Scientist: The target is an Exportin-2 central domain-containing protein from Pentapetalae.

Target sequence: MLEKSECAAAVNFKNHLRHRWSPSDDNAATIIASEKFRKYLTNSYPALEGSGPDGVAVVDELRAAVCENINLYMEKSEEEFQGYLNDFALAVWTLLGNVSQLSSRDRLAITAIKFLTTVSTSVHHALFADDRVIPQICQGIVIPNVRLREDDEELFEMNYIEFIRRDMEGSDLDTRRRIACELLKGIAMHYGDAVRSIVSAQIQNLLSSFAANPGENWKDKDCAIYLVVSLATKKAGSSYVSTELVDVQSFFESVSLSCKVQM

Starting minibinder: EEEEELRERERRLRQAMREFYLQFRLKVEFLSNQLRRLERDGDDDEAREEIEEQLRELAEEAEEILEEFEPARERLRRARERRERQ

Colleague: All structures and binding effects here are computed from modelled interfaces, not measured.

Scientist: What does p.Phe20Tyr do in the binder's first helix?

Colleague: Predicted affinity decreases. Either ring rests against target Tyr160, but with tyrosine, binder Met17 loses its packing and backbone hydrogen bond to that residue, and binder Arg18 leaves target Phe156. The added hydroxyl gains no partner and may unsettle its neighbours. We keep the starting design.

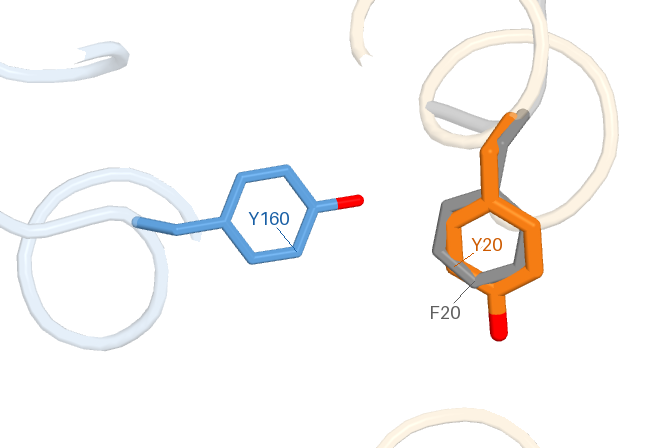
Binder p.Phe20Tyr beside target Tyr160, with the old side chain gray, the new one orange and target residues blue. These views use one predicted model apiece and draw its polar contacts as dashes; the text goes by what most predictions agree on, which may be fewer bonds.

Scientist: And p.Arg73Gly, in the second helix?

Colleague: That mutant is predicted to bind worse. Arginine hydrogen-bonds to the backbone of target Glu157, whereas glycine only grazes target Tyr160. The binder shifts, and its Phe20 and Tyr21 come off Tyr160. Having no side chain probably costs support here, and glycine also tends to destabilize helices.

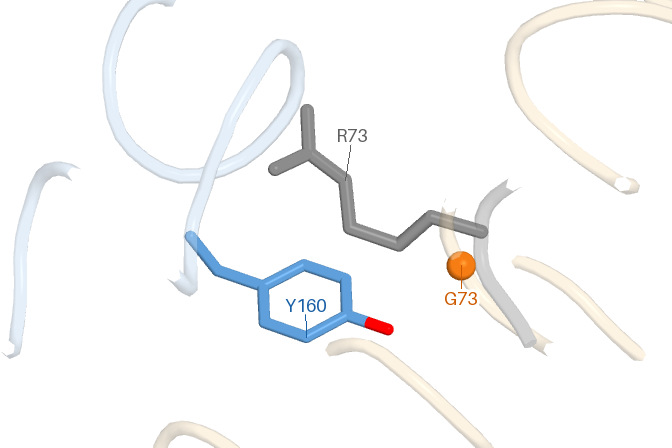
Binder p.Arg73Gly near target Tyr160, with the old binder laid onto the new pose.

Scientist: How does p.Gln23Leu fare?

Colleague: It comes out behind in the prediction. Glutamine and leucine both merely brush target Cys259, so the extra hydrophobicity finds little to bury. Binder Leu22 gains target Ile225, but binder Met17, Phe20 and Tyr21 lose interactions with target Tyr160. The local contacts don't explain those losses.

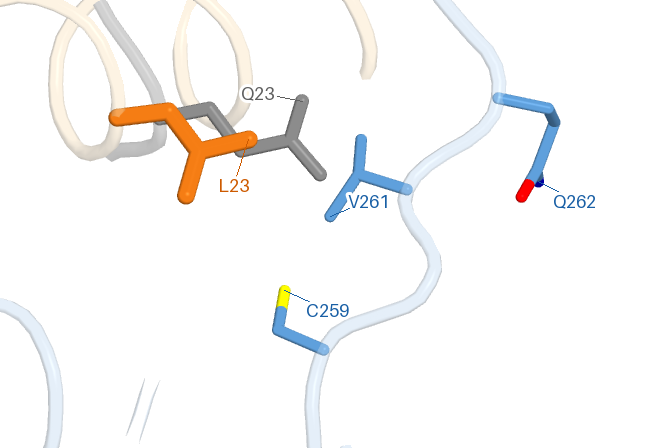
Binder p.Gln23Leu with target Cys259, Val261 and Gln262.

Scientist: What about p.Phe69Tyr in the second helix?

Colleague: Predicted binding weakens. Phenylalanine lies against target Tyr160, while tyrosine finds no consistent partner on the target. Binder Met17 also loses its hydrogen bond to Tyr160. A plain hydrophobic ring seems to suit this spot better than one with a polar tip.

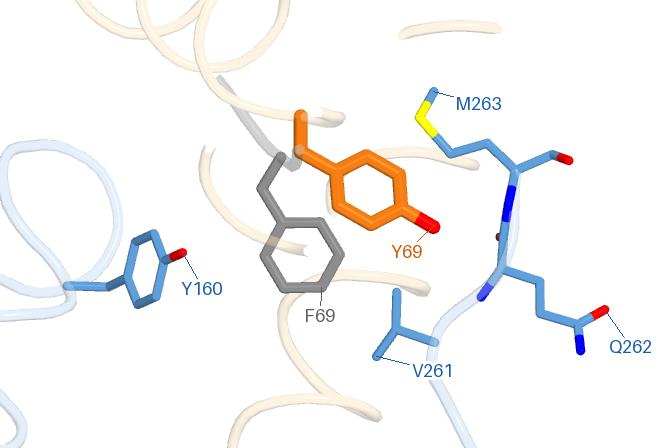
Binder p.Phe69Tyr with target Tyr160, Val261, Gln262 and Met263.

Scientist: Back in the first helix, what happens with p.Glu29Gln?

Colleague: Predicted affinity decreases sharply. Glutamine keeps the contact with target Val229 and removes a negative charge close to target Glu169, which would ordinarily relieve repulsion. Farther along, binder Met17, Phe20 and Tyr21 lose interactions with target Tyr160, while binder Arg73 gains one. The contacts offer no clear reason for so large a drop, and Glu29 stays.

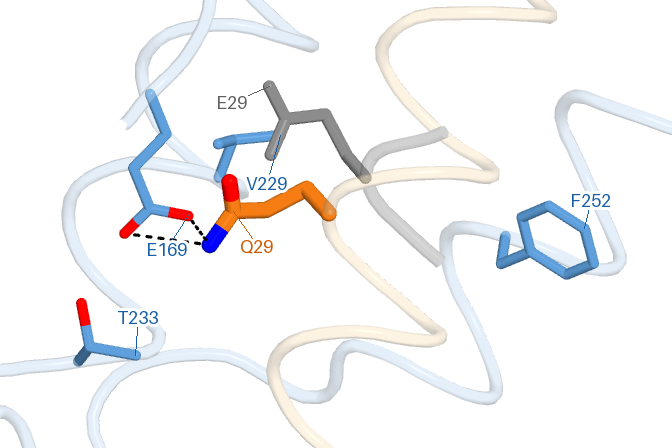
Binder p.Glu29Gln with target Glu169, Val229, Thr233 and Phe252.

Scientist: What if position 73 takes an aromatic ring, with p.Arg73Phe?

Colleague: The prediction is essentially unchanged, so we retain arginine. The hydrogen bond to target Glu157 gives way to packing against target Tyr160, and binder Arg14 now bonds to the Glu157 backbone. Taken with glycine, this suggests the position benefits from a sizeable side chain, charged or not. Binder Met17, Phe20 and Tyr21 lose their Tyr160 interactions here too, so those losses alone need not mean a penalty.

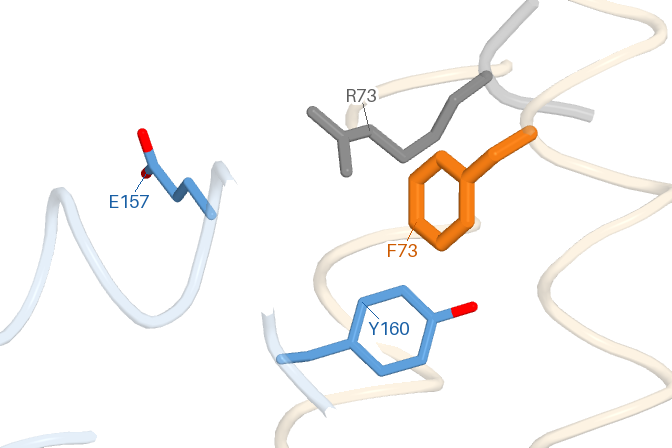
Binder p.Arg73Phe with target Glu157 and Tyr160.

Scientist: How does p.Phe30Met compare?

Colleague: It is about level in the prediction and isn't adopted. The binder's phenylalanine sits against target Gln249 and Phe252, and methionine keeps only Phe252. A flexible hydrophobic chain apparently covers that ring well enough.

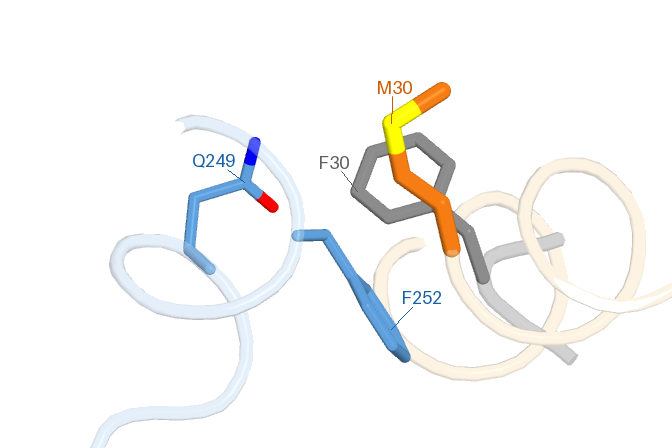
Binder p.Phe30Met with target Gln249 and Phe252.

Scientist: And p.Leu66Ile, in the second helix?

Colleague: Predicted affinity holds roughly steady. Both isomers nestle against target Tyr160 and Ile161, so this hydrophobic patch seems indifferent to where the side chain branches. The starting sequence remains the best design so far.

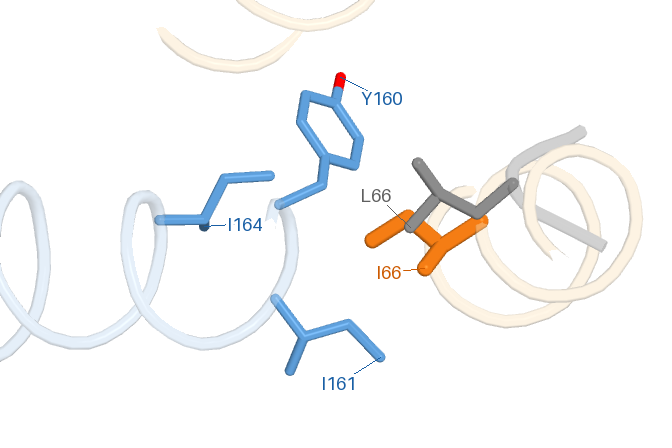
Binder p.Leu66Ile with target Tyr160, Ile161 and Ile164.

Scientist: What comes of p.Arg18Lys in the first helix?

Colleague: This mutant is predicted to bind better, and it becomes the best design so far. Like arginine, lysine lies against target Phe156 and Trp218, but it adds a hydrogen bond to the backbone of Gly215 in a target loop. Its shorter chain may place the charged tip more suitably while the carbon stretch still covers the rings. Nearby, binder Leu22 gains target Phe210, and binder Tyr21 trades packing on target Phe156 and Tyr160 for packing on Asp222.

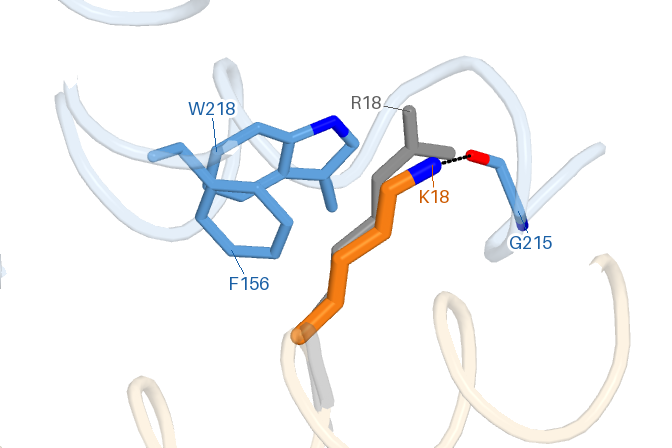
Binder p.Arg18Lys with target Phe156, Gly215 and Trp218.

Scientist: With Lys18 in place, what does p.Tyr21Val do?

Colleague: It falls far behind in the prediction. Tyrosine contacts target Phe163, Ile164, Trp218 and Asp222, and hydrogen-bonds to Asp222. Valine reaches only target Phe156 and Ile164, and binder Lys18 loses its bond to target Gly215. The site seems to call for a long ring with a polar tip, serving both the hydrophobic residues and the acid.

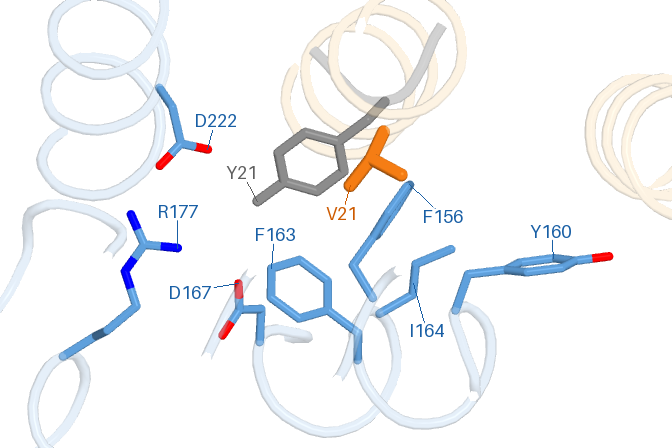
Binder p.Tyr21Val with target Phe156, Tyr160, Phe163, Ile164, Asp167, Arg177 and Asp222.

Scientist: And next door, p.Leu22Gly?

Colleague: There is a large decrease in predicted affinity. Leucine fits against target Phe210, Trp218, Lys221 and Asp222, whereas glycine scarcely reaches target Ile225. The binder moves, breaking the hydrogen bonds from its Lys18 to target Gly215 and from its Tyr21 to target Asp222. Leucine's bulk probably helps seat the helix so those bonds can form.

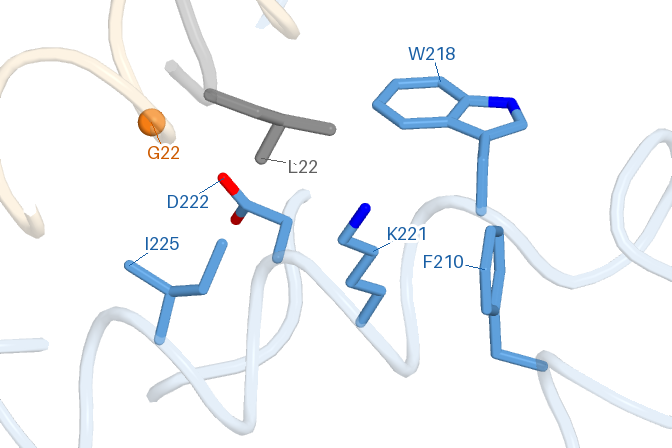
Binder p.Leu22Gly with target Phe210, Trp218, Lys221, Asp222 and Ile225.

Scientist: What is the effect of p.Glu70Leu in the second helix?

Colleague: The mutant is predicted to bind much worse. Glutamate only skims target Tyr160, and leucine makes a new contact with target Ile161. However, binder Tyr21 loses its packing on target Asp222, and binder Phe20 moves from Tyr160 to target Ile164. The new hydrophobic contact may disturb how the first helix sits, though that hardly accounts for the size of the drop.

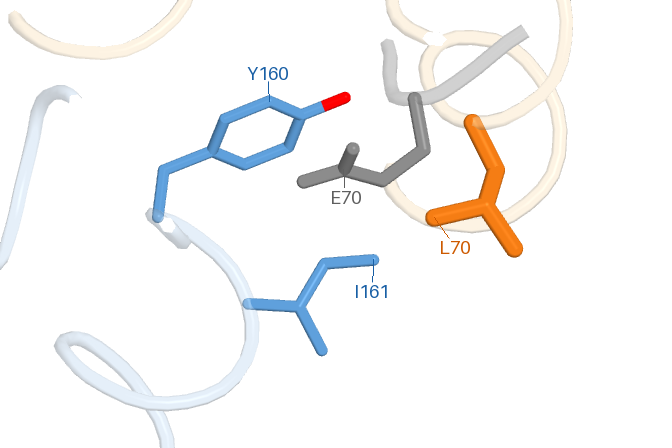
Binder p.Glu70Leu with target Tyr160 and Ile161.

Scientist: How about p.Gln15Leu in the first helix?

Colleague: Predicted binding stays much the same, and we keep glutamine. It sits at the fringe of target Pro214 and Gly215, and leucine just grazes Gly215. The binder does reposition: its Phe20 gains target Ile164 and Leu257 and its Tyr21 gains Leu148, while its Leu26 leaves target Phe252. The gains and losses may cancel.

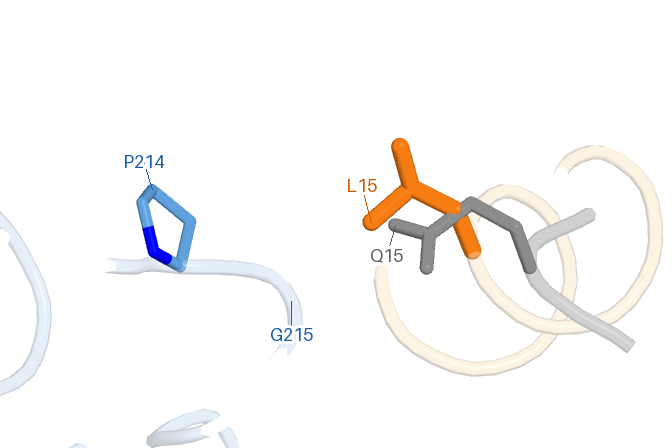
Binder p.Gln15Leu with target Pro214 and Gly215.

Scientist: What happens with p.Leu26Phe, midway along that helix?

Colleague: Predicted affinity increases, making this mutant, with Lys18 and Phe26, the best design so far. Leucine contacts target Ile225, Phe252 and Val255. Phenylalanine keeps these and extends to Val229, Val248 and Phe251, so the larger ring seems to fill the hydrophobic pocket more completely. The binder also shifts, giving its Phe20 and Tyr21 the same new partners as with p.Gln15Leu. That mutant showed no predicted gain, which points to the pocket as the likelier cause.

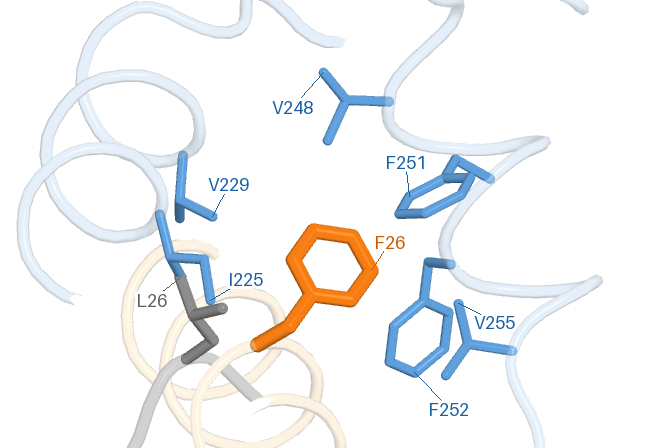
Binder p.Leu26Phe with target Ile225, Val229, Val248, Phe251, Phe252 and Val255, with the old binder laid onto the new pose.

Scientist: On that background, what does p.Arg36Tyr do?

Colleague: It comes out behind in the prediction, so arginine stays. In the shifted pose, binder Arg36 forms a salt bridge with target Asp174 and a hydrogen bond to the backbone of Leu173, despite lying near the positive Arg178. Tyrosine rests against target Arg178 and Glu182 but makes neither bond. Those links to the loop probably outweigh the nearby repulsion.

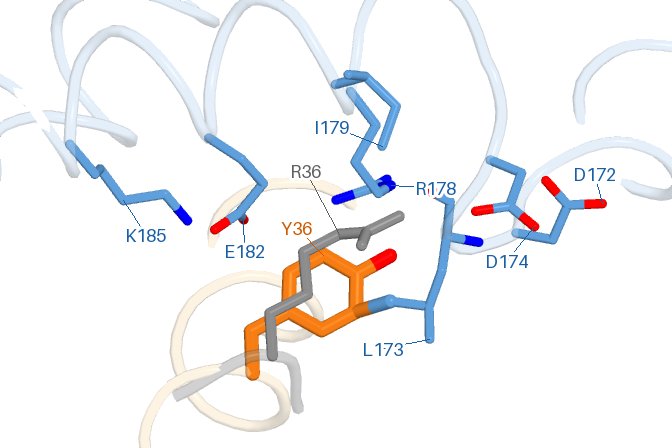
Binder p.Arg36Tyr with target Asp172, Leu173, Asp174, Arg178, Ile179, Glu182 and Lys185.

Scientist: Which design is best overall?

Colleague: The one carrying p.Arg18Lys and p.Leu26Phe. It is predicted to bind far better than the start, with a confidently modelled interface.

Final sequence: EEEEELRERERRLRQAMKEFYLQFRFKVEFLSNQLRRLERDGDDDEAREEIEEQLRELAEEAEEILEEFEPARERLRRARERRERQ

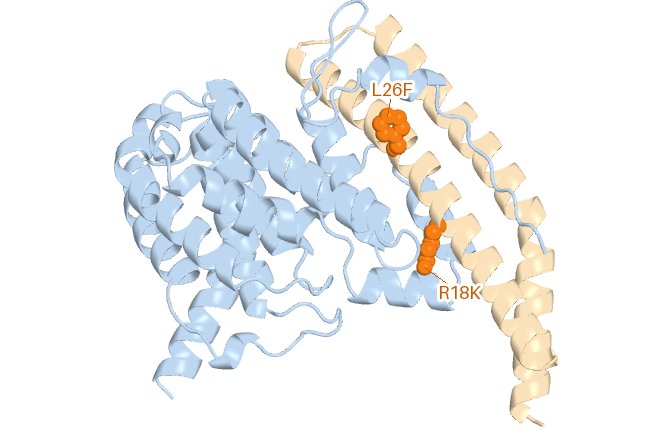
The whole final complex, with the target pale blue, the binder pale orange and the substituted side chains as orange spheres.

Scientist: So what does this target want from a binder?

Colleague: The predictions favor a first helix with well-fitted hydrophobic anchors. Binder Tyr21 reaches among target Phe163, Ile164 and Trp218 and bonds to Asp222. Binder Leu22 covers target Phe210, and binder Phe26 fills the pocket between target Ile225 and Phe252. Beside them, binder Lys18 lies along aromatic rings and bonds to the backbone of target Gly215.

Around that core, they favor keeping the binder's charged residues. In the final model, Arg36 pairs with target Asp174, Glu29 with target Arg178, and Glu70 with target Arg165. Binder positions 30 and 66 tolerate a similar hydrophobic residue, and 73 accepts arginine or phenylalanine.

The predictions argue against shrinking binder positions 21, 22 or 73, adding a hydroxyl to Phe20 or Phe69, or putting leucine at 23 or 70. Extra hydrophobic bulk appears to pay where a pocket has room for it, as at position 26.